Designing a minibinder for KhpA

The target is KhpA, a bacterial RNA-binding protein; the chain used here may be a single domain of it.

Target sequence: MVELLSYITVNLVDHPEDVVLDILRQDGRDVYRVKVHPDDLGRIIGKGGQTARALRTVLQAVSARTDQRLGLEIVE

Starting minibinder, 87 residues: SEEEEEEEVEELRERGRRMIRMLRRMLGGSSGISRKLRKVFEKVLELLEGPVENIEDEEQLEDVLDGLVFLRDFIRRRRRRRRRRRQ

Backbone model:
Amino acid sequence: MVELLSYITVNLVDHPEDVVLDILRQDGRDVYRVKVHPDDLGRIIGKGGQTARALRTVLQAVSARTDQRLGLEIVE
Amino acid sequence: SEEEEEEEVEELRERGRRMIRMLRRMLGGSSGISRKLRKVFEKVLELLEGPVENIEDEEQLEDVLDGLVFLRDFIRRRRRRRRRRRQ
Repeated sequence: MVELLSYITVNLVDHPEDVVLDILRQDGRDVYRVKVHPDDLGRIIGKGGQTARALRTVLQAVSARTDQRLGLEIVE
Repeated sequence: SEEEEEEEVEELRERGRRMIRMLRRMLGGSSGISRKLRKVFEKVLELLEGPVENIEDEEQLEDVLDGLVFLRDFIRRRRRRRRRRRQ
């Protein structure tokens, strides 16, 4: 899970050394946090949030969790 | 209407099936991705088959299709980058 998110993120950004990944539990759901260089925010979020939303959907599928919707937060 | 909604969902489902087949072909060809990531993406596509076939809610199925589009664009970007290096 984190390995997949890490690989995708590192390949999307210009500053892979600044990528920090974490998983938190908030309100009974898992939330993945992705910290990237400020110059890379547009690459990770995408037009209209499309990239970030798609990434969350992929993580949801891989987790095999049907009892909760996973969260994904892009932080600076 | 309910019949129109079911037809729209089935159309989205067929798109999902086509996308999964296409992505598997892209991963199986001479792609610019590592063997480890190829295996991860193949697992992701396997896991997305259930949602494509079984989700009845149009909005949720569209979310699954967005995930498939993301994977397609990611793989295409990697393949273009490899071709540019060879050129």

The site is a helical face of KhpA. Target L4, Y7, I8, L12, A54, V58, A61 and V62 offer a largely nonpolar surface, accompanied by polar E3, N11, Q50 and R53. The binder meets it with its second and third helices. Nothing here has been made or tested: structures and outcomes alike are computed.

Each step substitutes binder residues in the template, meaning the best design so far, and is compared with that template.

1. If the template acquires F41I and D63A, which way does binding move? Prediction: downward, most likely. In the template, F41 on helix 2 rests against target L4, while D63 on helix 3 only grazes target R53 and T57. The variant cannot be placed reliably, so its contacts are unknown. Losing the ring or the negative charge could be responsible.

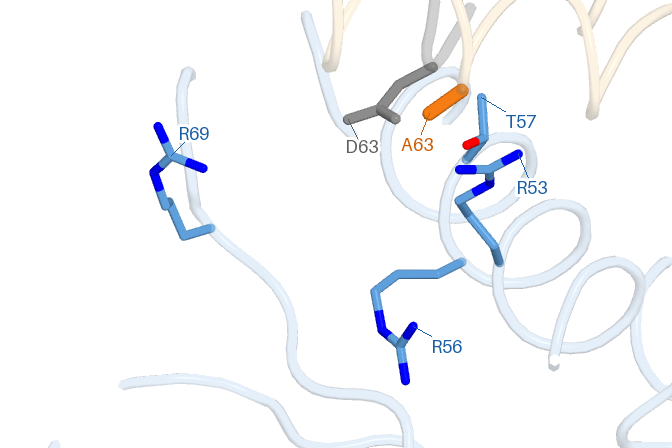
D63A near target R53, R56, T57 and R69, with the old side chain gray, the new one orange and target residues blue. Dashes in these pictures mark polar contacts in a single prediction; the text follows the consensus of the predictions, so the two can differ.

2. L37I with F70L would impair recognition of the target: true? Prediction: not true; recognition stays about steady. On helix 2, isoleucine keeps the contact L37 makes with target Y7. On helix 3, F70 spans target I8, L12, T51, A54 and L55; leucine retains L12, A54 and L55. Binder D66 gains a hydrogen bond to target Q50, perhaps offsetting the smaller footprint, while binder L71 leaves target V58. The template stays.

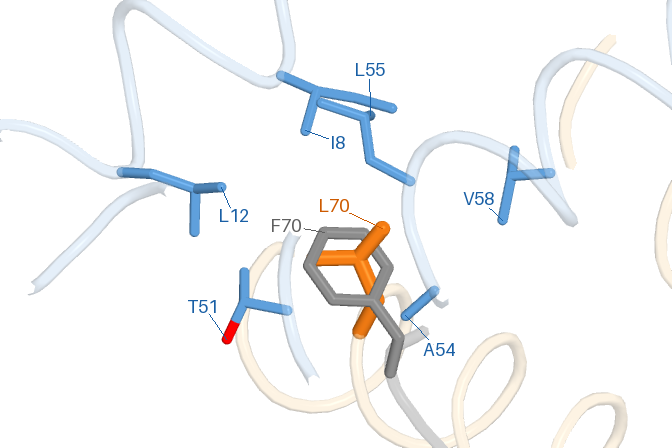
F70L among target I8, L12, T51, A54, L55 and V58.

3. What do S34A, F70H and R78Y do to binding? Prediction: they impair it. Loop residue S34 brushes target Y7, and R78 on helix 3 hydrogen-bonds to target N11. No dependable pose emerges for the variant. Polar histidine plausibly suits the greasy surroundings of F70 poorly, but the three effects cannot be separated.

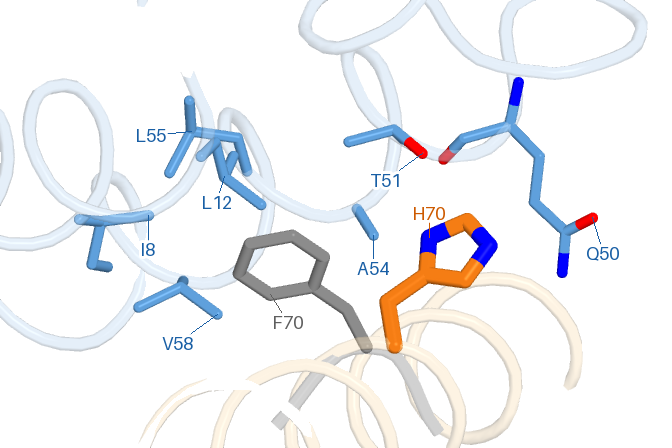
F70H, laid onto the template's pose, with target I8, L12, T51, A54 and L55.

4. Suppose D66E, F70M and R81S are introduced. What happens to binding? Prediction: it probably weakens. All three lie on helix 3, where D66 forms a salt bridge with target R53 and R81 lightly touches target N11. Glutamate keeps the charge and methionine stays nonpolar, yet the variant's placement is uncertain. Similar chemistry may not be enough when length and shape change.

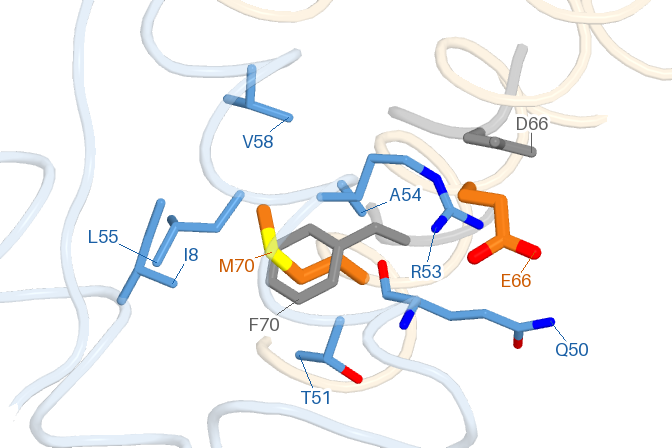
F70M and D66E near target I8, T51, R53, A54 and L55.

5. Would V40A and D66F strengthen the grip? Prediction: no, binding stays roughly where it is. Shortening V40 on helix 2 nearly removes its contact with target L4. F66 exchanges the salt bridge for packing against target Q50, R53 and A54. Binder F41 reaches target Y7, V44 moves from target V62 to L4, and L71 loses target V58. Gains and losses appear to balance, and the template is kept.

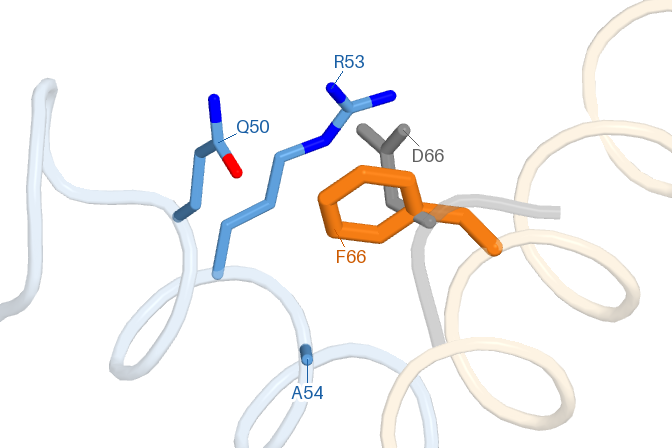
D66F beside target Q50, R53 and A54.

6. With V44Y, L47M and D66S in the template, where does binding go? Prediction: downward, most likely. On helix 2, V44 meets target V62, and L47 meets target A61 and V62. Tyrosine could crowd this patch of small side chains, and serine cannot form the salt bridge to target R53. Without a trustworthy pose, both explanations remain guesses.

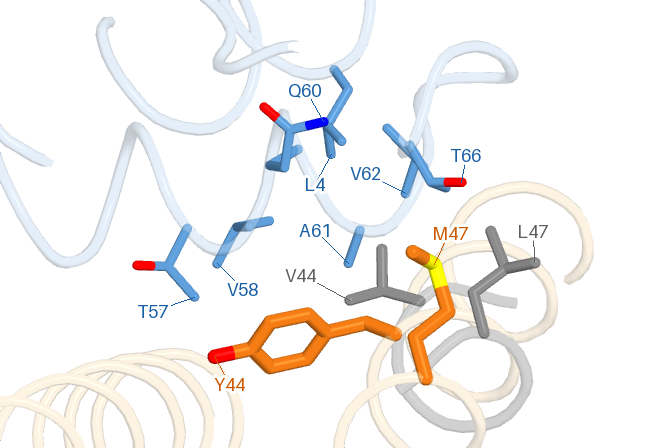
V44Y and L47M near target L4, V58, A61 and V62.

7. Is it true that D66K and G67M would impair recognition? Prediction: true. Lysine puts a positive charge where aspartate pairs with target R53. G67, also on helix 3, just skims target A54 and V58 and may have little room for methionine. Repulsion and crowding are both plausible, though the model settles on no clear arrangement.

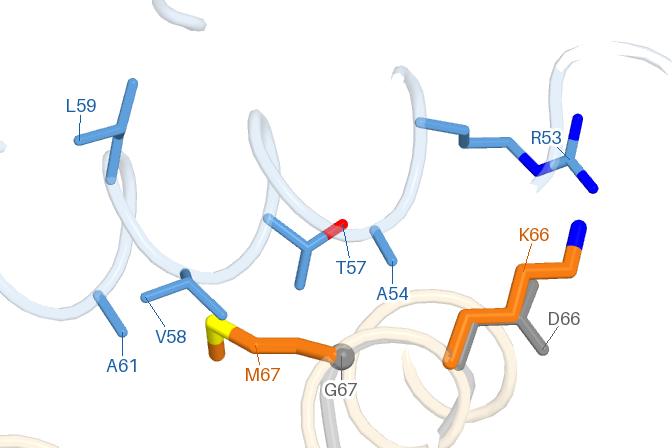
G67M and D66K, laid onto the template's pose, with target R53, A54, T57 and V58.

8. What effect do L37W and R78A have on binding? Prediction: they greatly enhance it. L37 reaches only target Y7, whereas tryptophan's broad ring spreads over target E3, L4 and Y7. Alanine gives up the hydrogen bond from R78 to target N11, but binder R81 now lies against that residue. Binder F41 adds target Y7, and V40 loses target L4. Wider coverage by W37 is the likely explanation, although neither substitution is tried alone. Both enter the template.

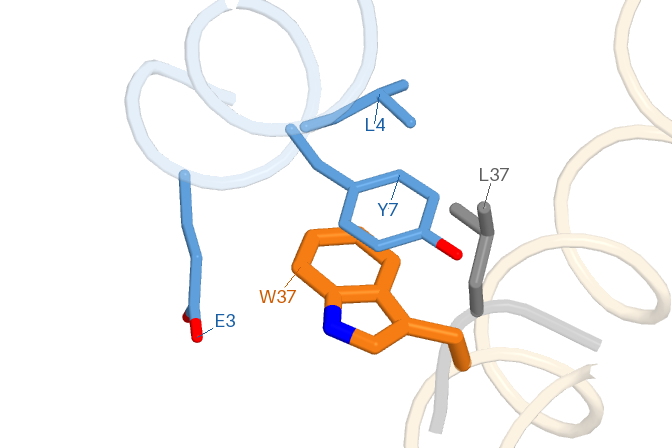
L37W against target E3, L4 and Y7.

9. Suppose the binder receives K43F and F70V. How does binding respond? Prediction: it probably weakens sharply. K43 on helix 2 has no lasting contact, and phenylalanine there finds target R65. Valine at 70 keeps target T51 and A54 but misses I8 and L12. Binder F74 also loses target L12, and R81 loses a backbone hydrogen bond to target N11. New contacts elsewhere apparently cannot make up for the exposed nonpolar patch.

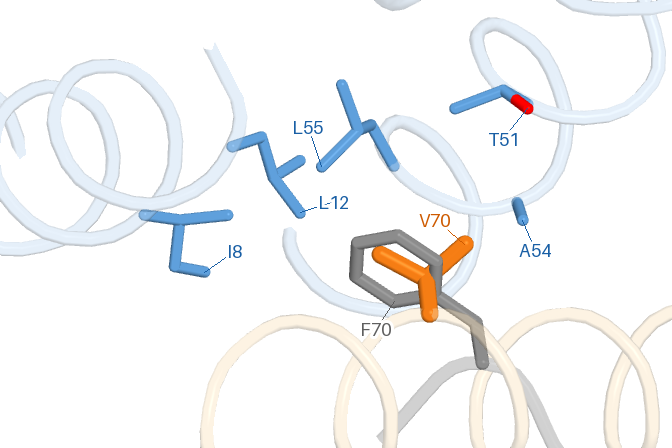
F70V with target I8, L12, T51, A54 and L55.

10. Would F41W and L71K tighten the binder's hold? Prediction: no, they weaken it greatly. F41 lies against target L4 and Y7, and L71 on helix 3 against target V58. One substitution adds bulk and the other brings charge to a nonpolar contact. Either could disrupt the fit, but the variant has no convincing pose to examine.

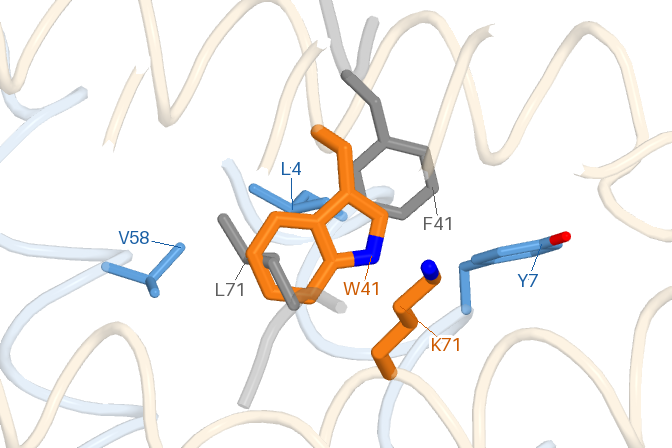
F41W and L71K, laid onto the template's pose, with target L4, Y7 and V58.

11. If the template takes K43F, V64A and D66N, which way does binding shift? Prediction: downward, most likely. F43 again meets target R65. On helix 3, position 64 grazes target T57 before and after, as position 66 does target A54; D66 already lacks its original salt bridge in this template. Binder D63 gains one with target R53, while V44 loses target V62. These modest changes do not clearly explain the decline.

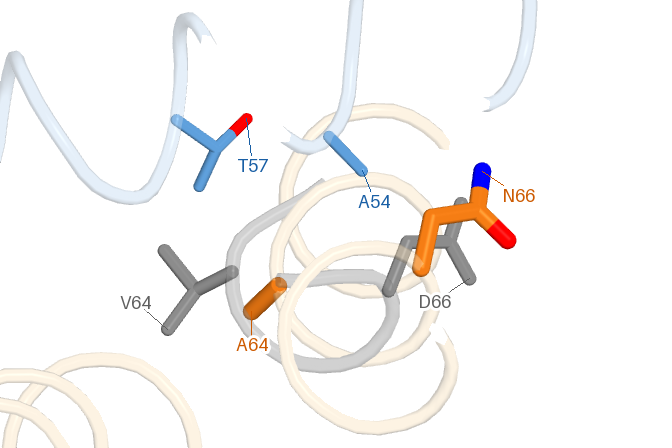
D66N and V64A near target A54 and T57.

12. W37N with F74I would impair recognition: true or not? Prediction: true. Asparagine keeps only target Y7, surrendering E3 and L4. F74 on helix 3 covers target Y7, I8, N11 and L12, and isoleucine misses N11. Binder K36, V40 and D63 pick up contacts with target E3, L4 and R53 respectively, but these seem a poor replacement for two aromatic rings.

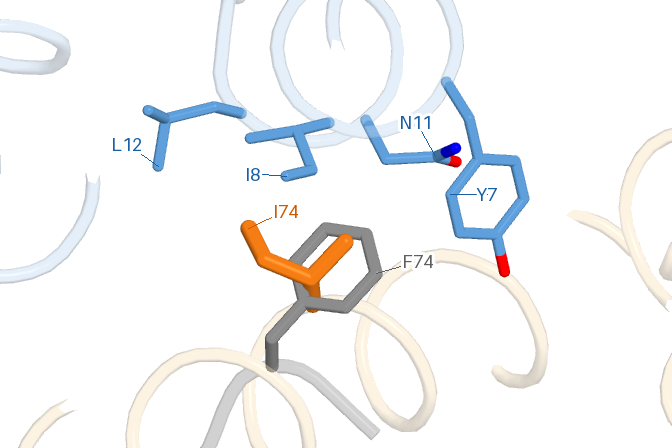
F74I with target Y7, I8, N11 and L12.

13. What do V64P, R77F and R81H do to binding? Prediction: they impair it severely. V64 hardly meets target T57, but proline can break a helix. Replacing R77, also on helix 3, removes a positive charge near target R43, while replacing R81 risks its hydrogen bond to the target N11 backbone. The pose is unresolved, so a distorted helix is only one possible cause.

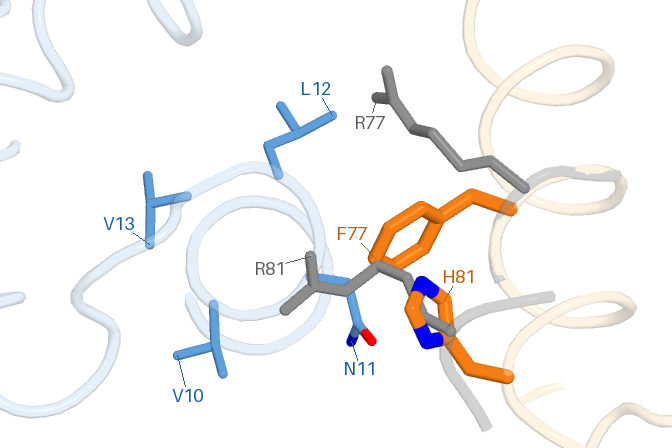
R81H and R77F, laid onto the template's pose, with target V10, N11, L12 and V13.

14. Suppose L47K, D66N and R77Q go in together. What happens to binding? Prediction: it likely improves. Position 47 shifts from target V62 to A61, which lysine's hydrocarbon stem can cover. N66, like D66, only brushes target A54. Q77 makes no regular contact but removes the like-charge pairing with target R43. Binder F41 gains target I8, and V44 gains target V58. Less repulsion and fuller packing may both help; D66N also appears in step 11, with the opposite outcome. All three are carried forward.

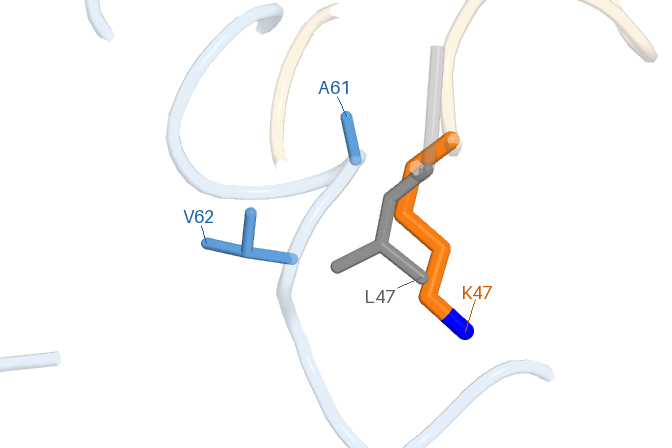
L47K beside target A61 and V62.

15. Would F41K and F70W strengthen the grip? Prediction: no, they weaken it substantially. Lysine abandons all of F41's partners, target L4, Y7 and I8. W70 keeps target I8, T51 and A54 but trades L12 for L55. The binder shifts, rearranging the contacts of helix 2 and breaking the salt bridge from its K36 to target E3. Stripping the nonpolar cover at 41 is a likely cause, though the larger ring may contribute.

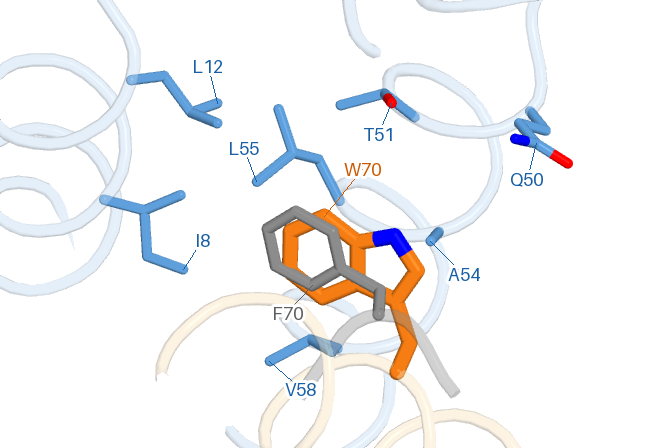
F70W among target I8, L12, T51, A54 and L55.

16. Given I33V and F70M, in which direction does binding move? Prediction: downward, most likely. Loop position 33 skims target Y7 with either side chain. Methionine keeps target A54 but turns toward L55 and V58, leaving I8, L12 and T51. Binder F74 loses target L12 too. As in step 9, uncovering target L12 accompanies the decline, which suggests that it matters where a nonpolar side chain lands.

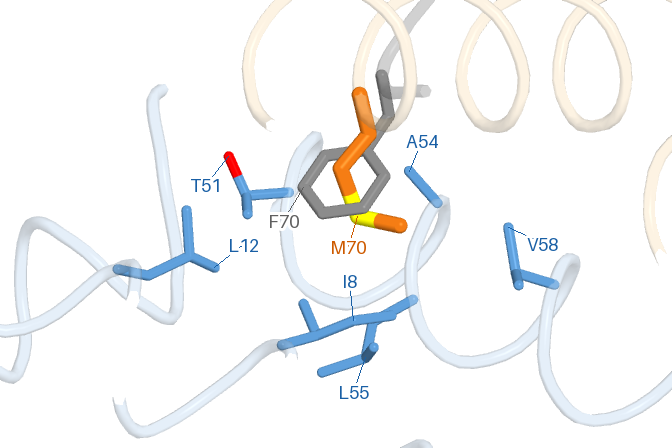
F70M with target I8, L12, T51, A54, L55 and V58.

17. K36E with K43F would impair recognition: true? Prediction: not true; recognition holds about steady. Reversing the charge at 36, on helix 2, removes the salt bridge to target E3. F43 gains a contact with target V62, while binder V44 loses target V58. Either the salt bridge matters little or the new packing compensates. Neither substitution is kept.

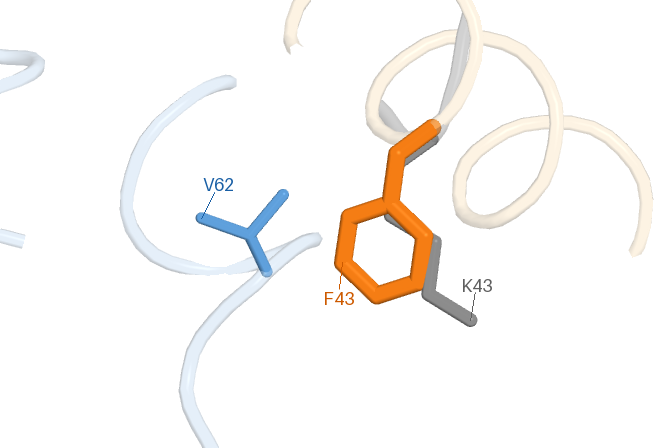
K43F next to target V62.

18. How do L71Y and F74M affect binding? Prediction: they impair it heavily. Tyrosine loses the contact L71 has with target V58. Methionine retains only target I8, giving up Y7, N11 and L12. Binder F41 also loses target L4 and I8, and V44 loses target V58. Although binder K47 and F70 gain contacts, the damage appears to spread across both helices.

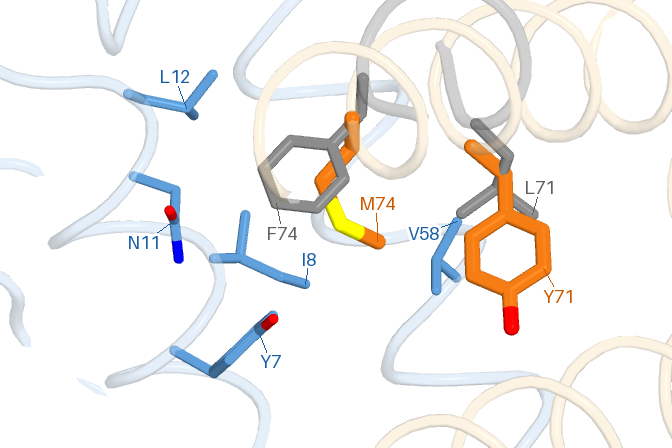
F74M and L71Y with target Y7, I8, N11, L12 and V58.

19. Suppose K39G and I55E are introduced. What becomes of binding? Prediction: it likely improves. Neither position 39, on helix 2, nor position 55, in a loop, has a sustained target contact before or after. Binder N66 gains a hydrogen bond to the backbone of target Q50. The effect may be indirect, through the binder's shape or charge, and the contacts do not explain it well. Both join the template.

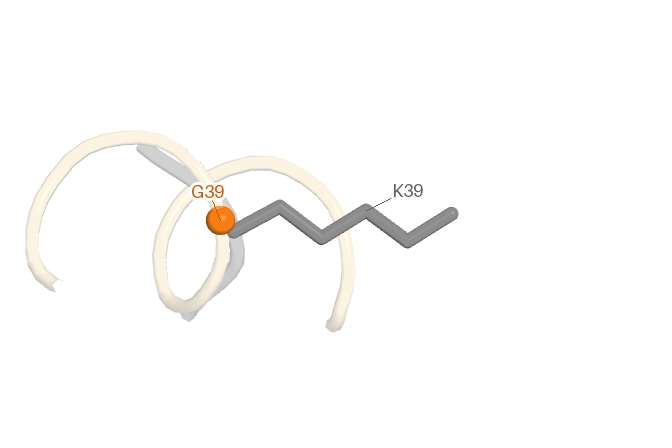
K39G, with no target residue close enough to be drawn.

The best design overall comes from step 19 and carries L37W, K39G, L47K, I55E, D66N, R77Q and R78A. It is predicted to bind far better than the starting design, with a confidently modelled interface.

Final sequence: SEEEEEEEVEELRERGRRMIRMLRRMLGGSSGISRKWRGVFEKVLEKLEGPVENEEDEEQLEDVLNGLVFLRDFIRQARRRRRRRRQ

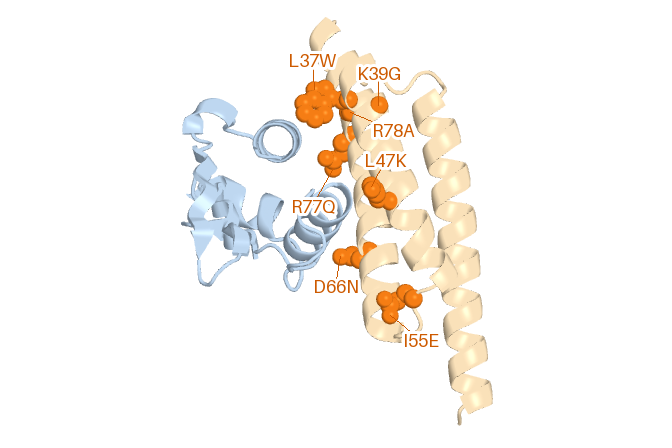
The whole final complex, with the target pale blue, the binder pale orange and side chains that differ from the start as orange spheres.

The predictions favor a binder that covers KhpA's nonpolar face with four aromatic side chains. W37 lies over target E3, L4 and Y7; F41 over Y7 and I8; F70 over I8, L12, T51 and A54; and F74 over Y7, I8, N11 and L12. Alongside them, aliphatic V40 meets target L4, V44 and L71 meet target V58, and L48 meets target A61. The stems of binder K43 and K47 extend this cover to target V62 and A61.

At the rim, the favored design uses polar groups: binder N66 and R81 hydrogen-bond to the backbone at target Q50 and N11, and neutral Q77 avoids a like charge near target R43. Salt bridges from binder K36 to target E3 and from binder D63 to target R53 are present, though at least the first seems replaceable.

The predictions argue against charge at binder positions 41 and 71, proline within helix 3, and side chains that leave target L12 uncovered. Extra bulk is no general remedy, since variants with tryptophan at 41 or 70 fare badly, and leucine is the only replacement for F70 found in a variant that holds level. Because every step combines substitutions, these preferences are inferences from the pattern as a whole.